The target is an AraC-type DNA-binding protein from Actinomycetota.

Target sequence: MREGRGPSPEDENRRLLRARDAIDRDWARPLDVPALAALAYLSPAHFSRRFRQLFGETPHRYLQRRRMERASAWLRDSDVPITRIAFLVGYESLGTFSRTFTSVFGTSPSSYRMAMRGTRSGPPSCVVARWTRPRSRPGTPPRTPPPPESSFG

Starting minibinder sequence: MNVEELNEEQKDIYEDLKGSFEQFKAYQRQKVKEAGYTEEAKREYRIAVRERRKQFEEELEELEGQ

Predicted structure:
Amino acid sequence: MREGRGPSPEDENRRLLRARDAIDRDWARPLDVPALAALAYLSPAHFSRRFRQLFGETPHRYLQRRRMERASAWLRDSDVPITRIAFLVGYESLGTFSRTFTSVFGTSPSSYRMAMRGTRSGPPSCVVARWTRPRSRPGTPPRTPPPPESSFG
Amino acid sequence: MNVEELNEEQKDIYEDLKGSFEQFKAYQRQKVKEAGYTEEAKREYRIAVRERRKQFEEELEELEGQ
Repeated sequence: MREGRGPSPEDENRRLLRARDAIDRDWARPLDVPALAALAYLSPAHFSRRFRQLFGETPHRYLQRRRMERASAWLRDSDVPITRIAFLVGYESLGTFSRTFTSVFGTSPSSYRMAMRGTRSGPPSCVVARWTRPRSRPGTPPRTPPPPESSFG
Repeated sequence: MNVEELNEEQKDIYEDLKGSFEQFKAYQRQKVKEAGYTEEAKREYRIAVRERRKQFEEELEELEGQ
């Protein structure tokens, strides 16, 4: 029997969880898959695959979803301009932000905001149900993101 | 790499690696904008993106080897 020196499955899962925590901590920063992979002692492709296997989605999709959830909270809970929201959640352009938001929520950011305001007593259940996830917190007000920086140390 | 020949898992991983590279470029463009589009900032952008592209190409080679 050959003794492998690769990380045990339990150790690998712990490092993948730390990588996900790093994404959550620095969610407005560019996704640096090579840096996250290095922290997990995996190559970038293996890291992406293992992350997908453990959490059900790739690091990029996870980050995208987290950013979109925060954007939706700002659209619902504030008058912050949509162009500003795009920047606050880590996008360089309104176009990219709007396309991504639409792919996730099925409607443009402006239409989503109008729908939330036009139905203050309750948004349309079919639309909201497709977008919402069980929440661990009530809507936190949007905050100014820190300057982007790598946190993969 | 021939992206059309990748299986579904490989396509997801490819998109993840590509997405990371695209976000890096977007961040670098924002830095140039914040610096006022000086020639020094533009040069730094070109250097950073060139090095990161080499890394991205290496990541794709590894994906093909899987």

Every structure and binding effect described here is predicted by computation, and none has been measured in a laboratory.

What happens when Q66F puts an aromatic ring at the binder's C-terminus?

Prediction: The mutant ranks far better than the starting design, which has no reliable placement on the target. Now the binder settles, with F66 lying against target A45, H46 and R49. The ring probably covers the nonpolar parts of these side chains better than glutamine can. This mutant becomes the parent sequence, on which new replacements are made and against which they are judged.

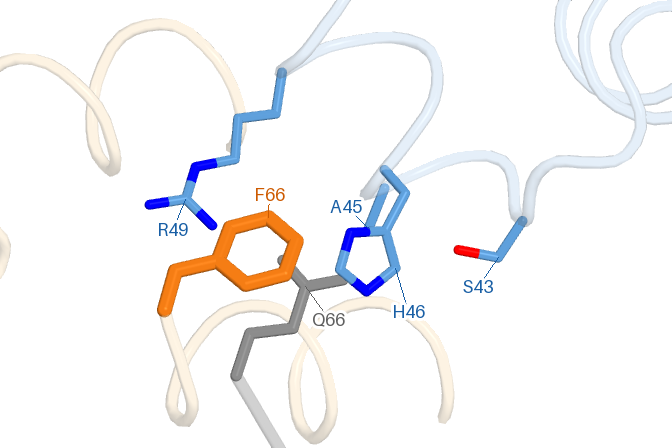
Q66F beside target S43, A45, H46 and R49, with the old side chain in gray, the new one in orange and target residues in blue. Dashes in these pictures mark polar contacts in a single prediction; the description keeps to bonds found in a majority of the models.

How does D16W, in the binder's first helix, fare?

Prediction: It ranks far worse. In the parent sequence, D16 hydrogen-bonds to target S48 and H60, with both backbones also taking part in the link to H60, and nestles against target T58 and P59. With tryptophan, no dependable complex emerges, probably because the bulky ring cannot reproduce this close polar network.

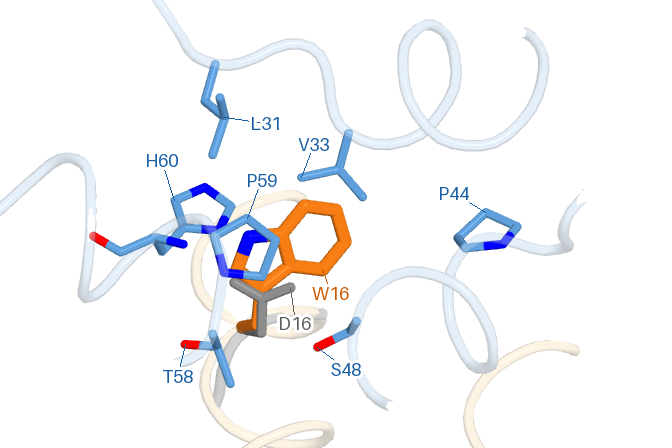
D16W laid onto the parent's pose, near target S48, T58, P59 and H60.

What does E62D do by shortening an acidic side chain in the second helix?

Prediction: This mutant ranks far worse. Like E62, D62 hydrogen-bonds to target S43 and H46 and touches A45, but it no longer packs against H46. Elsewhere, binder E9 loses its hydrogen bond to target Q53, and binder Q23 leaves target L31. Keeping the same bonds with a shorter side chain may strain the wider fit.

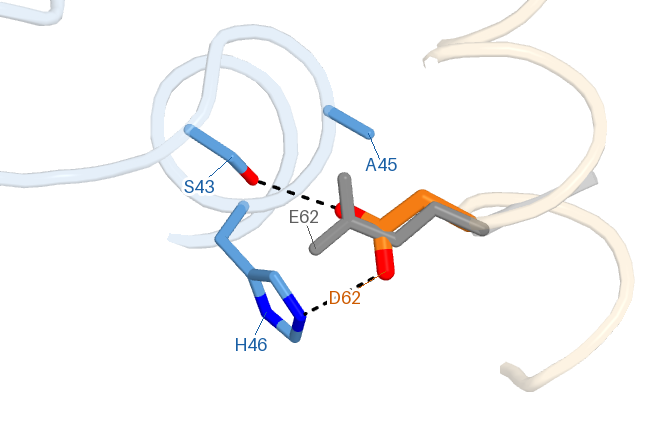
E62D with target S43, A45 and H46.

Where does D16Q place the binder?

Prediction: It ranks far worse than the parent sequence, and its position on the target becomes uncertain. Glutamine can form hydrogen bonds, but it is neutral and longer than aspartate. Polarity alone seems insufficient beside target S48 and H60.

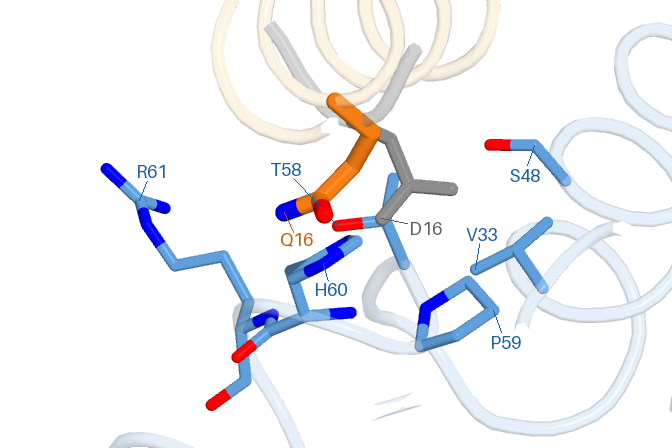
D16Q overlaid on the parent's pose, among target S48, T58, P59 and H60.

What follows from E9D, early in the first helix?

Prediction: The ranking is far worse. Binder E9 rests against target R49 and R52, forming a salt bridge with R49 and a hydrogen bond with Q53. D9 has only a salt bridge to target R52, the binder shifts, and its Q23 parts from target L31. Since the charge is unchanged, glutamate's reach appears to matter.

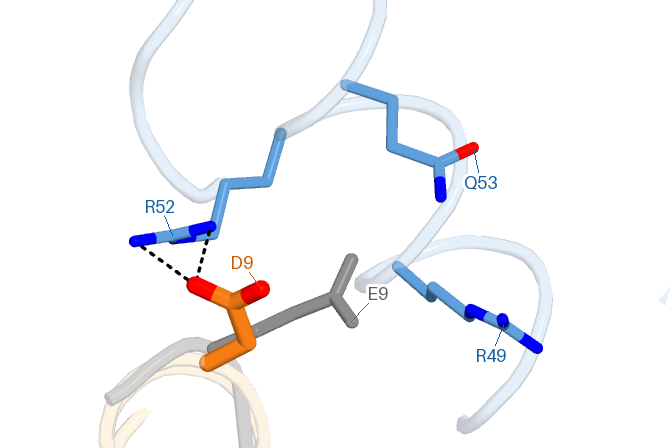
E9D facing target R49, R52 and Q53.

How do the neighboring replacements D16E+L17F perform together?

Prediction: They rank far worse. In the parent sequence, L17 sits against target P44 and A45, next to the hydrogen bonds of binder D16. The mutant has no well-defined binding arrangement. Either larger side chain could crowd this area, but their effects cannot be separated.

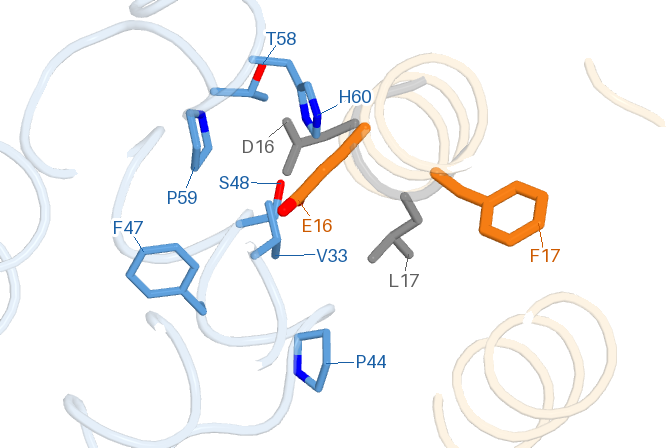
D16E+L17F laid onto the parent's pose, near target P44, F47, S48 and H60.

What if E9H+E59Y exchanges an acid for a ring in each helix?

Prediction: The pair ranks far worse, with no trustworthy placement. Histidine lacks the negative charge that pairs binder E9 with target R49, which is a plausible cause. Binder E59 lies against target P44 in the parent sequence, and what tyrosine alone would do there is unknown.

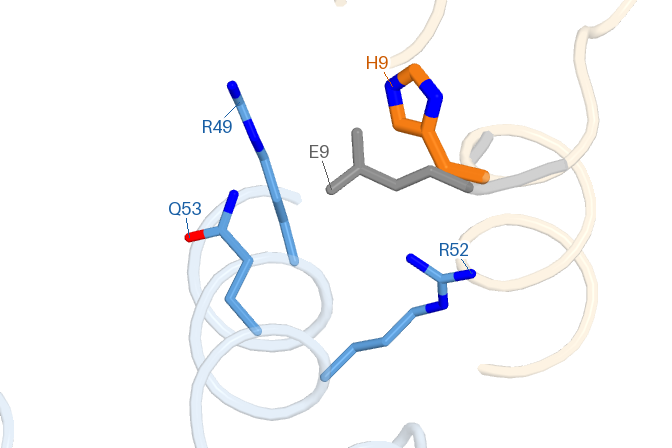
E9H near target R49, R52 and Q53.

How does the design respond to E9K+L17V?

Prediction: It ranks far worse and does not settle on the target. Lysine brings a positive charge toward target R49 and R52, where repulsion is expected, while valine may be too short to replace leucine against target P44 and A45. Either or both could be responsible.

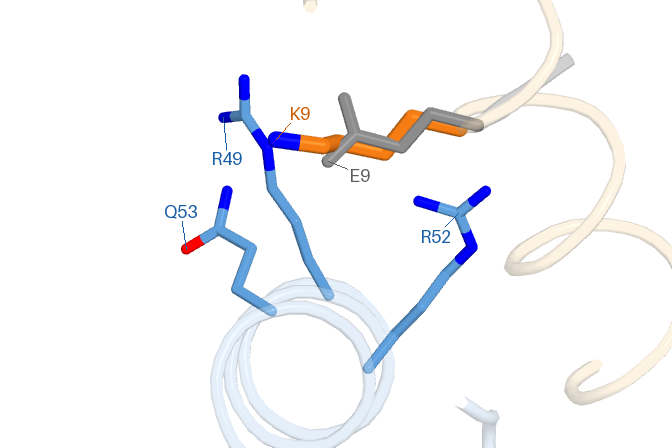
E9K superimposed on the parent's pose, with target R49, R52 and Q53.

What comes of D12N+R52V, which removes opposite charges from the binder?

Prediction: This combination ranks far worse, leaving the complex poorly defined. Binder D12 normally lies against target R52 and forms a salt bridge that neutral asparagine cannot make. The binder's own R52, in the second helix, only grazes target P34. The lost bridge is the more obvious suspect, though neither replacement is tested alone.

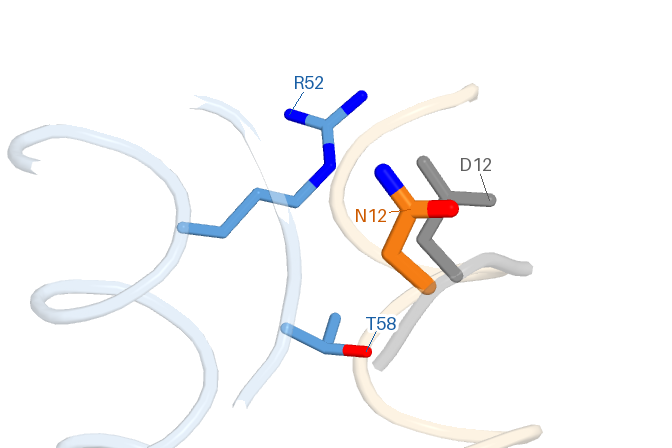
D12N laid onto the parent's pose, beside target R52 and T58.

What happens when G19F+F66Q adds phenylalanine to the first helix and removes it from the terminus?

Prediction: The mutant ranks worse. Binder G19 only brushes target H60, whereas F19 lies against both L31 and H60. Binder Q66 touches and hydrogen-bonds to target R49 but gives up A45 and H46. The binder shifts: its S20 bonds to the target backbone at L31 and V33, and its Y27 meets target P30, while hydrogen bonds from binder E9 to target Q53 and from binder D16 to target H60 are lost. Given the result of Q66F alone, removing the terminal ring is the likely cost.

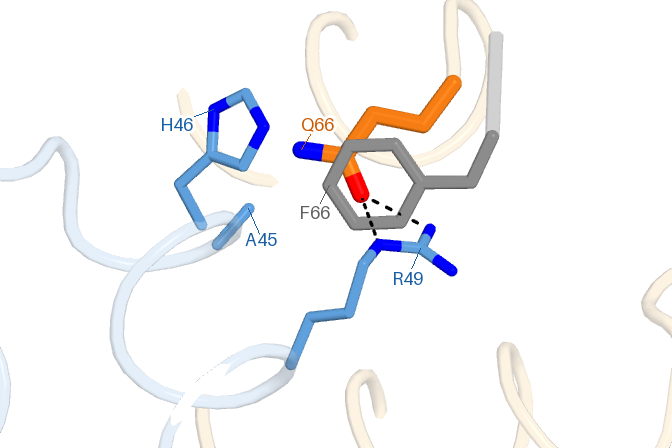
F66Q with target A45, H46 and R49.

What is the effect of D16N, which keeps the side chain's size and removes its charge?

Prediction: It ranks far worse, and no convincing complex forms. Because asparagine is so close in shape, the result suggests that the site at target S48 and H60 needs the carboxylate itself, with its charge and its ability to accept hydrogen bonds at either oxygen.

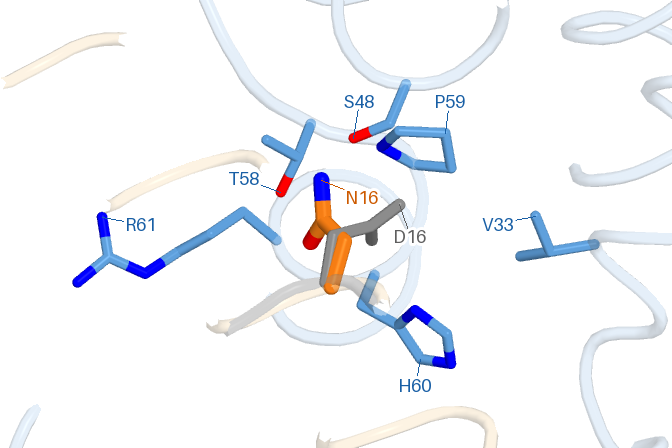
D16N overlaid on the parent's pose, near target S48, T58, P59 and H60.

How does L17Y compare with the parent sequence?

Prediction: Tyrosine ranks far worse, and the binder's placement is no longer reliable. Leucine offers a nonpolar surface to target P44 and A45. A longer, rigid ring with a polar tip may not fit the same space.

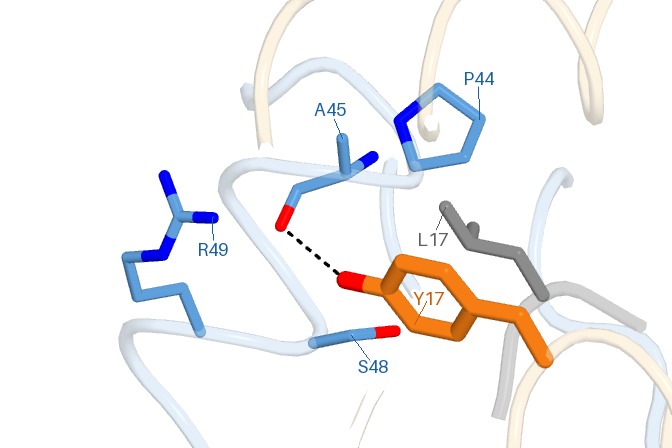
L17Y beside target P44, A45, S48 and R49.

And what of D16H?

Prediction: Histidine ranks far worse, with no clear position for the binder. Its ring can hydrogen-bond, but it is bulkier than aspartate and has no negative charge, so it probably cannot sustain the network around target S48 and H60.

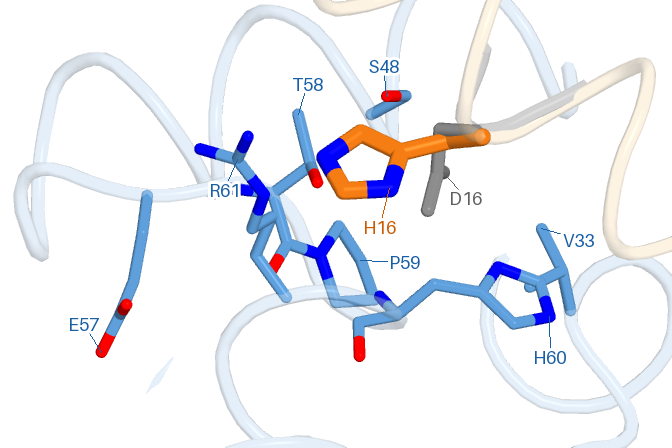
D16H laid onto the parent's pose, among target S48, T58, P59 and H60.

What does G19Q+E59W do by enlarging a side chain on each helix?

Prediction: This mutant ranks better. W59 keeps the contact that E59 makes with target P44 and extends to target P34. Q19 rests against target H60, which glycine hardly reaches. Binder Q23 gains a hydrogen bond to target H60 while leaving P30 and L31, and binder E9 loses its packing against target R49. Aromatic rings often stack well on prolines, which may explain part of the gain, but the credit belongs to the pair. Both replacements join Q66F in the parent sequence.

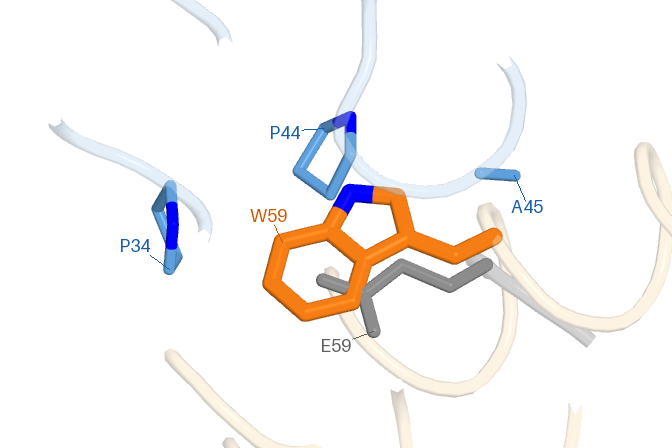
E59W with target P34, P44 and A45.

Where does E8Q+I13V, in the first helix, stand against this updated parent sequence?

Prediction: It ranks about the same. Binder position 8 only skims target R52 with either side chain, and V13 touches target S48 and R49 as I13 does. Binder E9 regains its packing against target R49. The interface seems largely preserved, and neither replacement is carried forward.

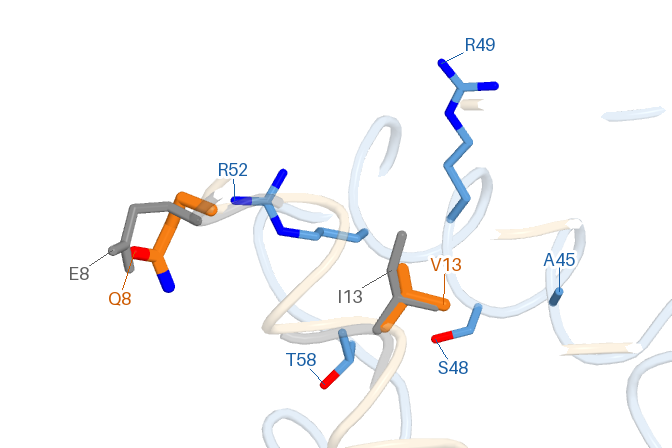
E8Q+I13V near target S48, R49 and R52.

What about I13W?

Prediction: The mutant ranks far worse and lacks a dependable fit to the target. Isoleucine and valine both sit against target S48 and R49, so the space probably accepts a compact branched side chain but has too little room for tryptophan.

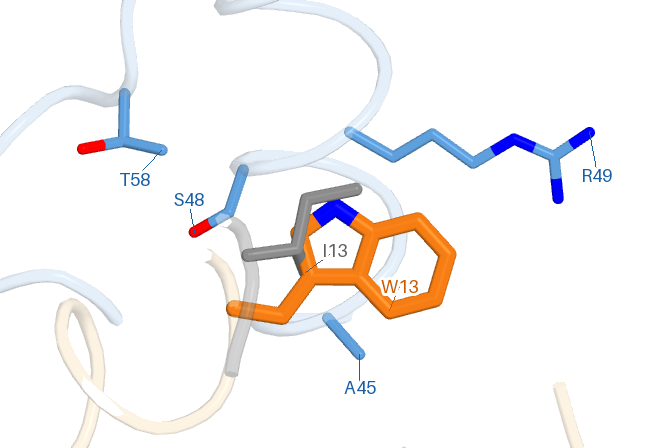
I13W beside target A45, S48, R49 and T58.

How does the binder fare with L17I+R52V?

Prediction: It ranks far worse. I17 keeps the contact with target A45 but loses P44, and binder V52 has no lasting contact where arginine brushed target P34. Binder D16 loses a hydrogen bond to target H60 and gains one to T58, while binder S20 leaves target V33 and bonds to H60. Isoleucine branches closer to the backbone than leucine, which may unsettle the helix's fit, though R52V could contribute.

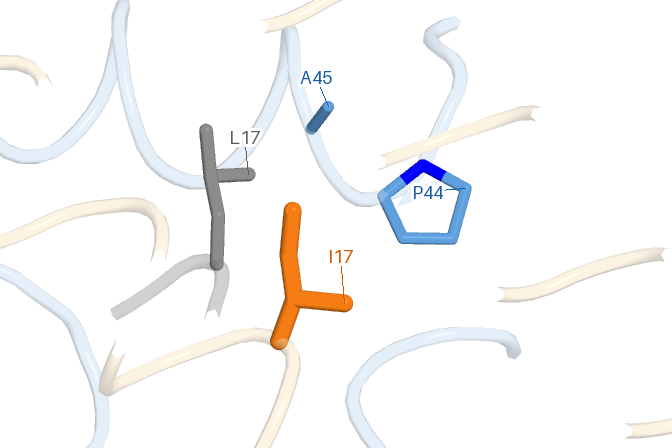
L17I with target P44 and A45.

What changes with L17I+S20N, about a helical turn apart?

Prediction: This pair ranks far worse than the parent sequence. I17 makes only glancing contact with target P44 and A45. N20 retains serine's contact with target V33 and adds P34, and binder D16 gains a hydrogen bond to target T58. Both mutants containing I17 pack less closely at that position, which points toward a need for leucine's shape without proving it.

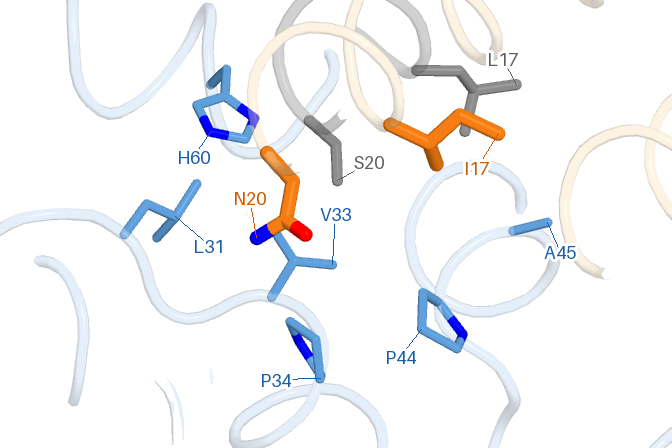
L17I+S20N among target V33, P34, P44 and A45.

What results when E62K+F66R puts positive charges near the binder's C-terminus?

Prediction: The design ranks far worse. In the parent sequence, E62 hydrogen-bonds to target S43 and touches A45, while F66 covers target A45, H46 and R49. K62 and R66 merely graze target R49, although binder E9 packs against it again. Lost packing, the missing hydrogen bond and repulsion from that arginine may all play a part.

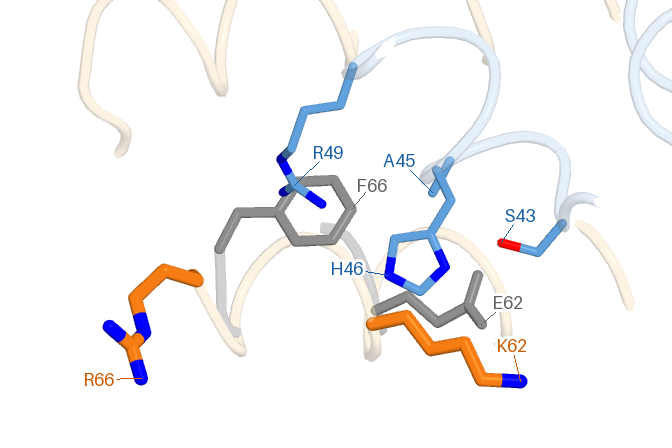
E62K+F66R near target S43, A45, H46 and R49.

The best design overall is G19Q+E59W+Q66F, which ranks far better than the starting design and has a confidently predicted interface.

Final sequence: MNVEELNEEQKDIYEDLKQSFEQFKAYQRQKVKEAGYTEEAKREYRIAVRERRKQFEEWLEELEGF

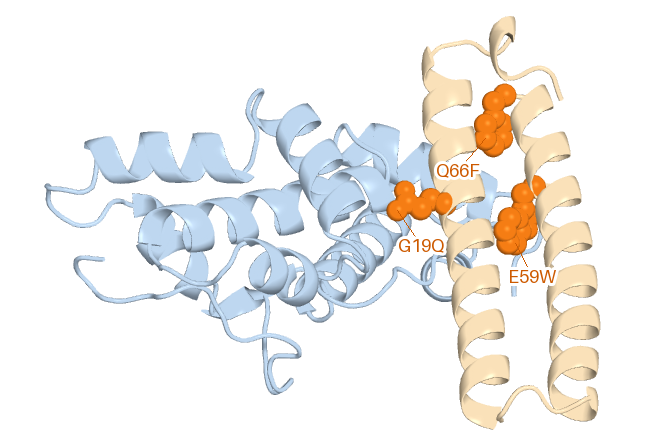
The whole final complex, with the target in pale blue, the binder in pale orange and the side chains that differ from the start as orange spheres.

Against this target, the predictions favor a first helix with precisely placed acids. Binder position 16 calls for aspartate to bond with target S48 and H60, and every mutant that replaces it ranks far worse. Glutamate at binder position 9 pairs with target R49 and R52, and aspartate at position 12 pairs with target R52. Beside these acids, aliphatic side chains are favored: isoleucine or valine at binder position 13 against target S48 and R49, and leucine at position 17 against target P44 and A45.

Toward the binder's other end, the predictions favor phenylalanine at position 66 over target A45, H46 and R49, and glutamate at position 62 reaching target S43. Binder W59 against target P34 and P44 and binder Q19 against target H60 are favored as a pair. The predictions argue against shortening binder E9 or E62 and against large rings at positions 13, 16 or 17. Less directly, since the evidence comes from combined replacements, they also discourage isoleucine or valine at position 17 and positive charges facing the target's arginines.